Designing a minibinder against a Pleurotus DUF5648 protein

The binder covers a helix and a neighbouring strand on a DUF5648 domain-containing protein from Pleurotus, a surface of exposed hydrophobic side chains flanked by charges. All structures and outcomes here are a model's predictions, and none is a measurement.

Target sequence: MKFSFGLIASAFLAVQAAALPSSAEVAKNLSRDAAICPTFNFVPALFSAYNSNLTDHYYATSELEMLKIWVKRGYTPILVNARIFEEQKVSTVPLFRLYNKAAQDHYYTIDEVERQEKKNQGYEDKAIVGYVYASPICGSTPWHRMYNTKLQDHYYTPDPNQVKDAVSRGYVWEAIAAYVYMP

Starting binder: NKALMEFLKVVLPKAEAAEEAYGEIANAPDDFTEEQKEEILSGIEAIYNILMSLYREAVKIEQ

This is the structural model for those sequences.
């Protein structure tokens, strides 16, 4: 199991091998070897939905939540977008959801600087959606964030083909928002 | 499927109302036995299971 080698002790985080010609390479390798990965049989789905009247994407792990926002708010379900944890696992961080009512836009981030910047722009914290990785560890892949200024919509996907499609429709690639599993 | 959405629009608020009513019973439990509370919870859960089954079918059709 590739995920099990993440049990190696945190001593790798304190590498001070500056005297060796390959000290940077040793530190990088120790950092990779020090990654502790969760053991799991199943990673929950992250569902996505879109409201064409509000031009806004929505993401959640709860199918019941997705049913409720479809019925009540008109967010039509799309496919499973990614797989993320519902409870915090080792080496994972919270994925925050924010909402700006004036823009009618949901925003997702793991980064505290981004989160504060969005709050300064009128976004409000709404929930922790789930738990994800901050770097490409444990077999995870980038979760791309795109933005369309005309629609005022943030759109997220791990699928490079969906990124290309979004760009063709006027979205601009903004960042890797998190690292997740493919659906 | 307009009929499915209209059904969900009717039933979802009723399920939520039943949940809220149960929460009030749990906070003031003098009138209900533990067996009655479990039976009510099971009924609410069954309703949500039906709603979720219909939702999953609707999502499949949307694909």
């Amino acid at each position: 199991m590739k995920f099990s080698f993440g049990l190696i002790a945190s001593a790798f985080l304190a590498v001070q091998a500056a005297a060796l010609p390959s000290s940077a390479e040793v530190a990088k390798n120790l950092s990779r070897d020090a990654a502790i990965c969760p053991t799991f049989n199943f990673v929950p789905a992250l569902f996505s939905a879109y409201n064409s009247n509000l031009t806004d994407h929505y993401y959640a792990t709860s199918e019941l939540e997705m049913l409720k926002i479809w019925v009540k708010r008109g967010y039509t379900p799309i496919l499973v977008n990614a797989r993320i944890f519902e409870e915090q696992k080792v080496s994972t961080v919270p994925l925050f959801r924010l909402y700006n009512k004036a823009a009618q836009d949901h925003y997702y981030t793991i980064d505290e600087v981004e989160r504060q910047e969005k709050k300064n722009q009128g976004y409000e914290d709404k929930a922790i959606v789930g738990y994800v990785y901050a770097s490409p560890i444990c077999g995870s892949t980038p979760w791309h964030r795109m933005y369309n200024t005309k629609l005022q919509d943030h759109y997220y996907t791990p699928d490079p083909n969906q990124v290309k499609d979004a760009v063709s429709r006027g979205y601009v690639w903004e960042a890797i928002a998190a690292y997740v599993y493919m659906p | 499927n307009k009929a499915l959405m209209e059904f969900l629009k009717v039933v979802l608020p009723k399920a939520e109302a039943a949940e809220e009513a149960y929460g009030e019973i749990a906070n003031a439990p003098d009138d209900f036995t533990e067996e009655q509370k479990e039976e009510i919870l099971s009924g609410i859960e069954a309703i949500y299971n039906i709603l979720m089954s219909l939702y999953r079918e609707a999502v499949k059709i949307e694909q």

The binder's first helix lays Met5, Leu8, Lys9 and Leu12 along target Leu67, Lys68, Trp70 and Val71, while its Glu16 forms salt bridges with target Lys68 and Lys72. Its second helix sets Tyr48, Met52, Tyr55, Ala58 and Val59 against target Glu63, Leu64, Met66, Leu67, Trp70 and Pro77, and its Arg56 pairs with target Glu63. Each round swaps binder residues in the current lead, initially this design, and is judged against that lead.

Problem: What happens with tyrosine in place of Met52, histidine in place of Tyr55 and arginine in place of Ala58?

Solution: The variant is predicted to bind far worse and has no reliable pose. These second-helix positions covered target Leu64, Leu67 and Trp70, where greater polarity and altered bulk may fit poorly.

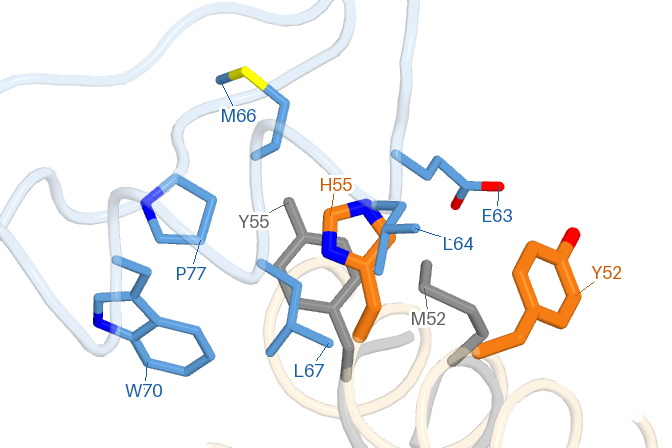
Histidine 55 and tyrosine 52 (orange) overlay the old side chains (gray) in the earlier pose, near target Leu64, Leu67 and Trp70 (blue). Throughout, dashed lines are the polar contacts of just the one model drawn; a bond that most other predictions lack is treated as absent in the text.

Problem: How does the lead fare with histidine in place of Lys9, threonine in place of Leu12 and tyrosine in place of Leu51?

Solution: This is a predicted loss. Lys9 and Leu12 lay against target Val71, and Leu51 grazed target Leu67. The pose changes and none of the replacements keeps a steady contact, perhaps partly because threonine lacks leucine's reach.

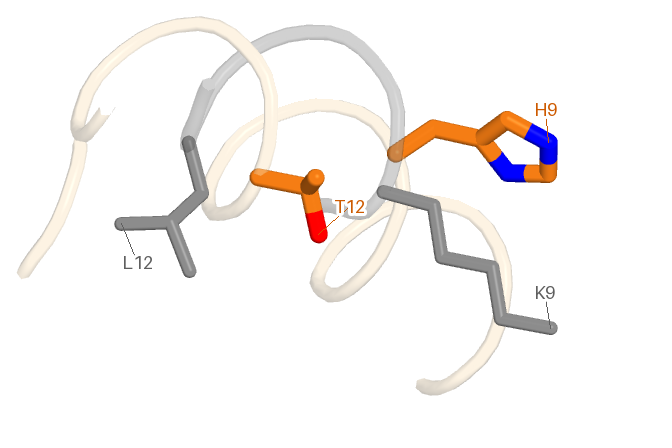
Threonine 12 and histidine 9 appear with the old binder laid onto the new pose.

Problem: What about lysine in place of Met5, lysine in place of Glu45 and leucine in place of Met52?

Solution: The variant is predicted to bind better and becomes the current lead. Lys5 keeps target Trp70 but drops Val71, and position 45 stays off the interface. Leu52 keeps target Glu63 and Leu64 but drops Leu67, while binder Tyr55 picks up Glu63. Leucine offers similar hydrophobicity with less flexibility, though no swap can be credited alone.

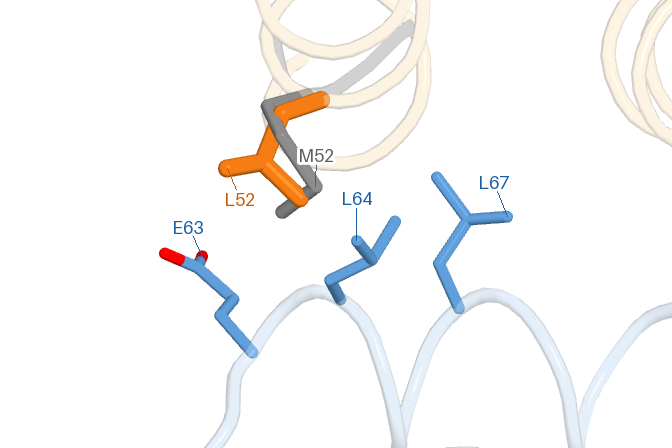
Leucine replaces Met52 beside target Glu63, Leu64 and Leu67.

Problem: What follows from phenylalanine in place of Leu8, arginine in place of Leu12 and asparagine in place of Leu52?

Solution: A large predicted loss follows, with no dependable pose. In this lead the three leucines touch target Trp70, Val71 and Leu64 respectively, among other residues. Making two of them polar plausibly removes favourable hydrophobic burial.

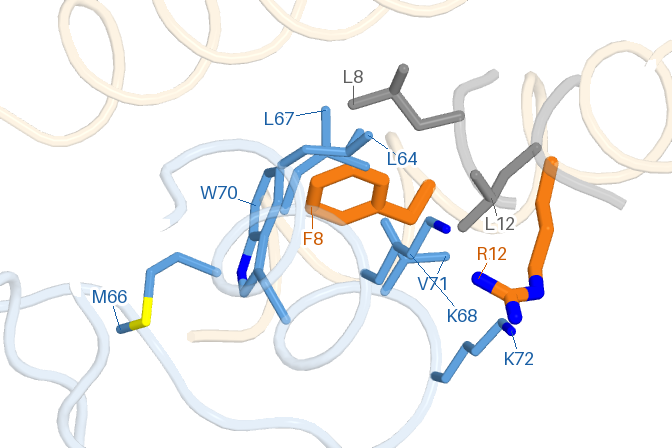
Arginine 12 and phenylalanine 8 are laid onto the earlier pose near target Leu67, Trp70 and Val71.

Problem: How do phenylalanine in place of Leu12, methionine in place of Glu16 and lysine in place of Glu62 perform?

Solution: They are predicted to be strongly deleterious, leaving the pose uncertain. Methionine cannot reproduce Glu16's salt bridges to target Lys68 and Lys72, and a rigid ring may not fit Leu12's space beside target Val71. Glu62 only brushed target Thr76.

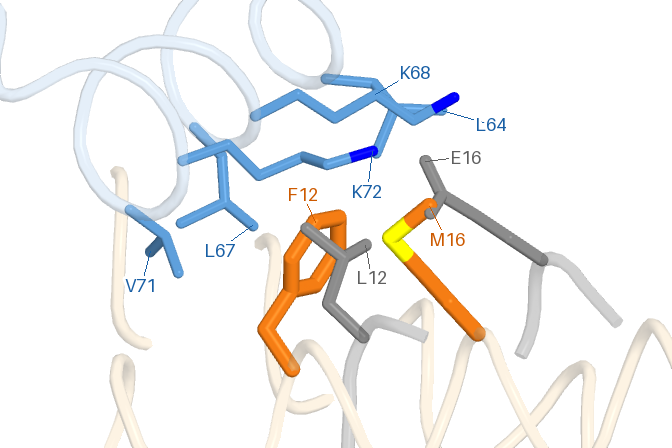
Phenylalanine 12 and methionine 16 are shown with target Lys68, Val71 and Lys72.

Problem: What comes of serine in place of Leu52, leucine in place of Tyr55 and glycine in place of Ala58?

Solution: The design is predicted to bind much worse and cannot be placed confidently. All three residues shrink, probably uncovering target Leu64, Leu67 and Trp70. Glycine also tends to destabilize helices.

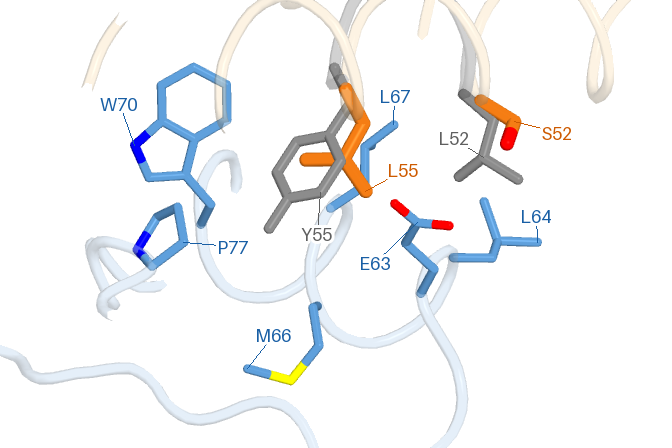
Leucine 55 and serine 52 are laid onto the earlier pose near target Leu64, Leu67 and Trp70.

Problem: What if the binder has glutamate in place of Lys9, alanine in place of Leu52 and isoleucine in place of Val59?

Solution: It is predicted to bind worse. Glu9 still meets target Val71, and Ile59 adds target Phe47 and Leu79 to Pro77. Binder Leu8 and Tyr55 also gain contacts, but Ala52 loses target Leu64. That gap, or a negative charge near the target's helix, may outweigh the additions.

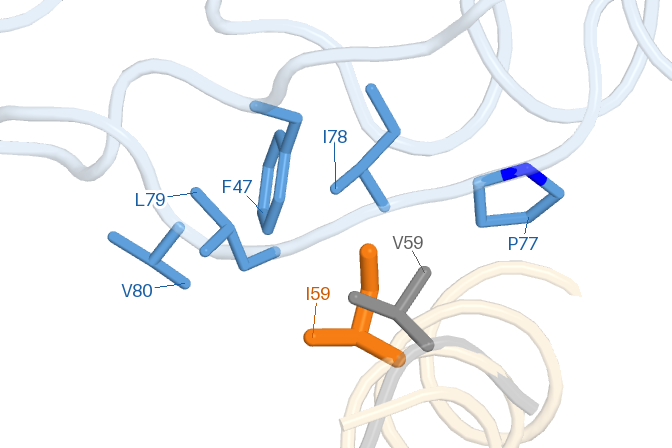
Isoleucine replaces Val59 near target Phe47, Pro77 and Leu79, with the old binder laid onto the new pose.

Problem: What is the effect of serine in place of Asn1, aspartate in place of Glu16 and glutamate in place of Tyr55?

Solution: The predicted loss is large, and no convincing pose emerges. Asn1 scarcely met target Trp70. The likelier causes are aspartate's shorter reach toward the target lysines and a negative charge where Tyr55 covered target Leu67 and Trp70, beside acidic Glu63.

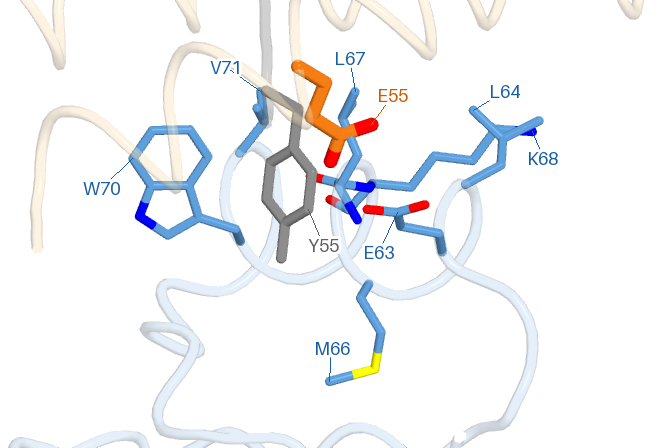
Glutamate 55 is laid onto the earlier pose near target Glu63, Leu67 and Trp70.

Problem: What do phenylalanine in place of Lys5, glutamine in place of Leu12 and tyrosine in place of Glu62 do?

Solution: They are predicted to be highly deleterious, with the pose unresolved. Glutamine puts a polar amide where Leu12 touched target Leu67 and Val71. The new rings, at positions near target Trp70 and Thr76, may also contribute.

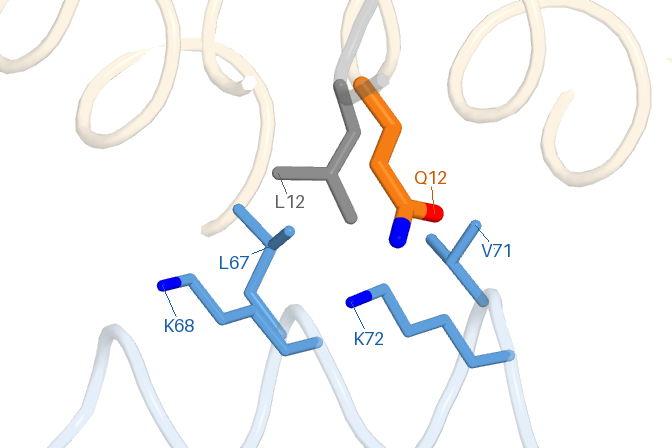
Glutamine 12 is laid onto the earlier pose near target Leu67, Lys68 and Val71.

Problem: And tryptophan in place of Leu12, threonine in place of Arg56 and methionine in place of Val59?

Solution: This variant is predicted to bind far worse and lacks a trustworthy pose. Threonine cannot supply Arg56's salt bridge to target Glu63, while the larger residues may crowd target Val71 and Pro77.

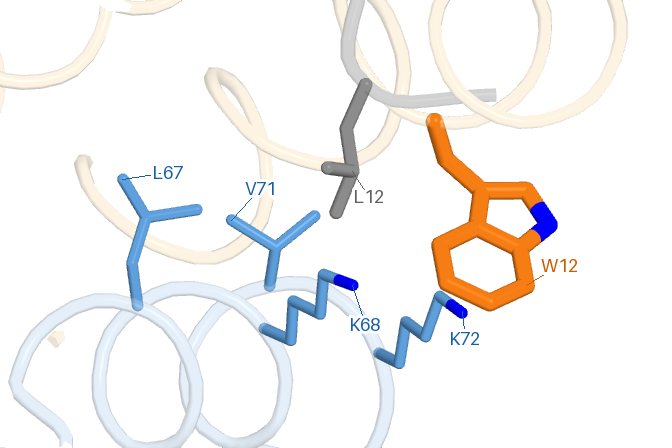
Tryptophan 12 is laid onto the earlier pose near target Leu67, Val71 and Lys72.

Problem: What results from asparagine in place of Pro13, phenylalanine in place of Lys14 and glutamate in place of Ala46?

Solution: A predicted gain results, and all three carry forward. None steadily touches the target before or after, yet binder Lys5 gains target Val71 and binder Glu62 gains target Trp70. Proline lacks a backbone hydrogen-bond donor, so its removal may steady the first helix, though the effect is not isolated.

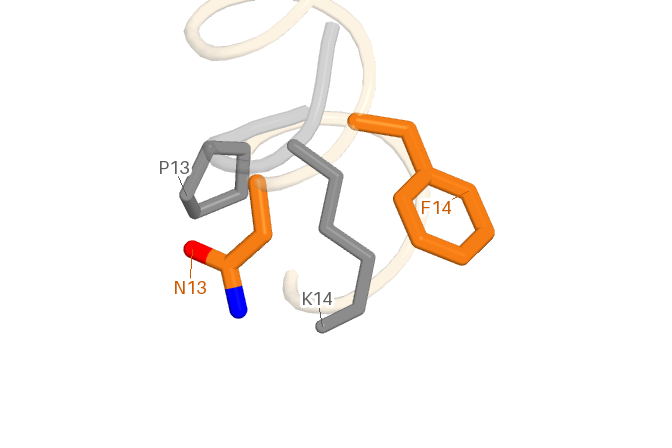
Asparagine 13 and phenylalanine 14 appear with the old binder laid onto the new pose.

Problem: How does this lead respond to isoleucine in place of Ala18, glutamine in place of Glu19 and phenylalanine in place of Tyr55?

Solution: It is predicted to bind much worse, which the contacts do not explain. Phe55 keeps target Glu63, Leu67 and Trp70 and adds Met66 and Pro77. Position 19 still skims target Leu64, and position 18 stays clear. The missing hydroxyl or extra bulk at 18 could matter.

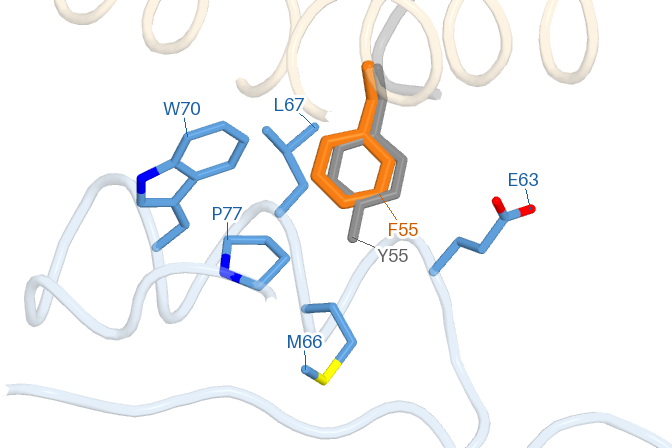
Phenylalanine replaces Tyr55 among target Met66, Leu67, Trp70 and Pro77.

Problem: What about glutamine in place of Lys9, isoleucine in place of Ala18 and arginine in place of Val59?

Solution: The outcome is a large predicted loss. Gln9 retains target Val71, Ile18 stays off the interface, and Arg59 keeps target Pro77 while adding Phe47 and a salt bridge to Glu63. However, binder Lys5 loses target Val71 and binder Glu16 loses its bridge to target Lys68, suggesting a less well seated first helix.

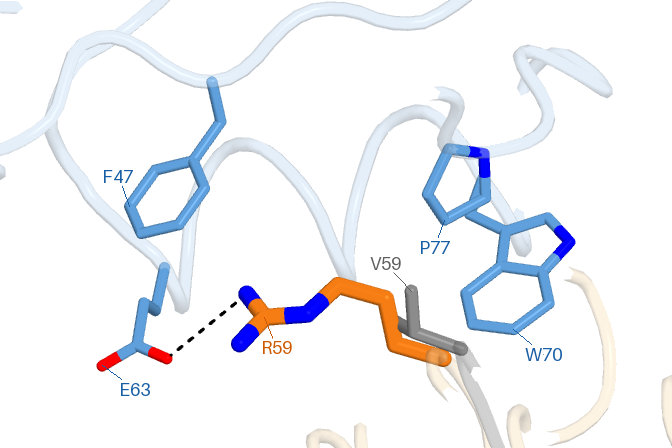
Arginine replaces Val59 near target Phe47, Glu63 and Pro77.

Problem: What happens with isoleucine in place of Leu8, glutamate in place of Ala17 and methionine in place of Glu62?

Solution: The swaps are predicted to be beneficial and enter the current lead. Ile8 adds target Val71 to Leu67 and Trp70, while Met62 keeps target Trp70 and trades Thr76 for Pro77. Position 17 makes no steady contact. Better hydrophobic cover around Trp70 may offset binder Leu12 losing target Leu67 and Lys72.

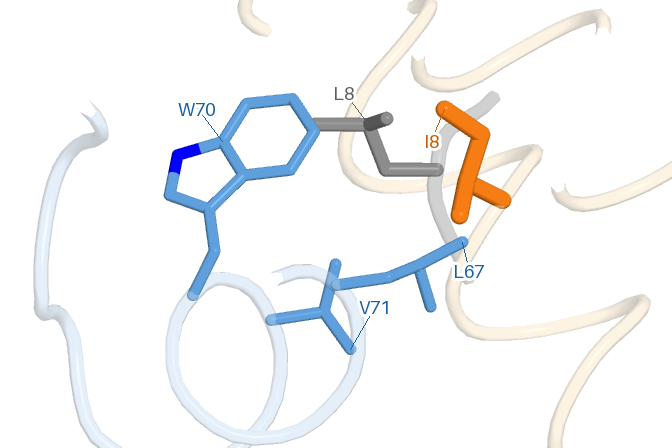
Isoleucine replaces Leu8 against target Leu67, Trp70 and Val71.

Problem: How do methionine in place of Asn1, leucine in place of Ala18 and methionine in place of Val59 fare?

Solution: They bring a large predicted loss and no credible pose. Only Val59 had a steady contact, with target Pro77. Methionine may be too long there, or a bulkier residue 18 may disturb the binder's own packing.

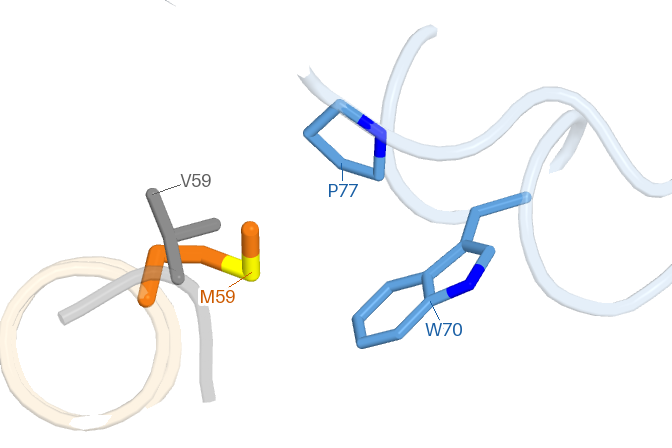
Methionine replaces Val59 near target Trp70 and Pro77.

Problem: What follows from phenylalanine in place of Glu19, valine in place of Ile44 and tyrosine in place of Gln63?

Solution: The variant is predicted to bind worse, so the lead stands. Where binder Gln63 grazed the target's strand, Tyr63 rests on Pro77, Ile78 and Leu79 and hydrogen-bonds to Pro77's backbone. Binder Leu12 regains target Leu67, and positions 19 and 44 stay off the interface. These contacts leave the loss unexplained.

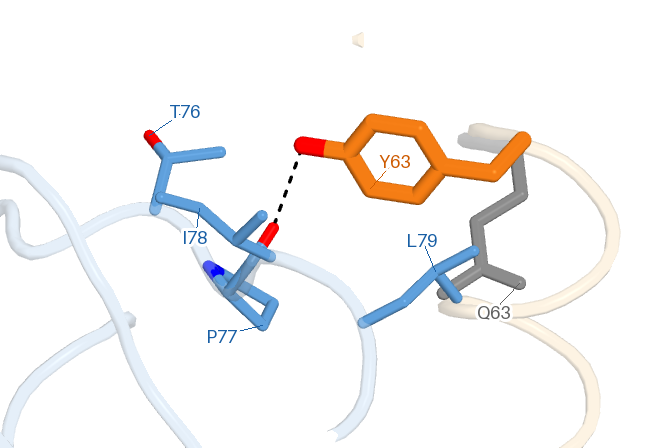
Tyrosine replaces binder Gln63 beside target Pro77, Ile78 and Leu79.

The best design combines rounds 3, 11 and 14. It has a confidently modelled interface and is predicted to bind far better than the start.

Final binder: NKALKEFIKVVLNFAEEAEEAYGEIANAPDDFTEEQKEEILSGIKEIYNILLSLYREAVKIMQ

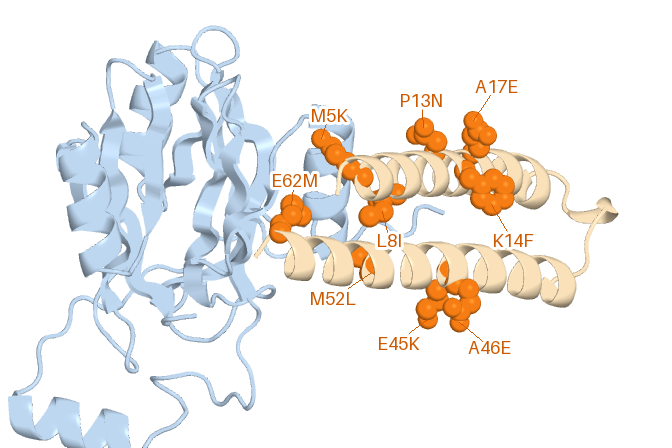
The final complex shows the target in pale blue, the binder in pale orange and the changed side chains as orange spheres.

With swaps always grouped, single-position preferences remain inferences. The predictions favor aliphatic cover along the target's helix: binder Ile8 on Leu67, Trp70 and Val71, Leu12 on Lys68, and Leu52 on Leu64, alongside binder Tyr48. Binder Lys5 and Lys9 add packing at target Val71. Around target Trp70 and Pro77, they favor the binder's aromatic Tyr55, small Ala58, compact Val59 and hydrophobic Met62. At the edges, they favor acidic binder Glu16 facing target Lys72 and basic binder Arg56 facing target Glu63.

The predictions argue against replacing Leu12 or Tyr55, putting small or polar residues at 52, enlarging 18 or 59, and giving up the charge pairs. They also suggest keeping proline out of the middle of the first helix, and they show that extra contacts alone do not ensure a predicted gain.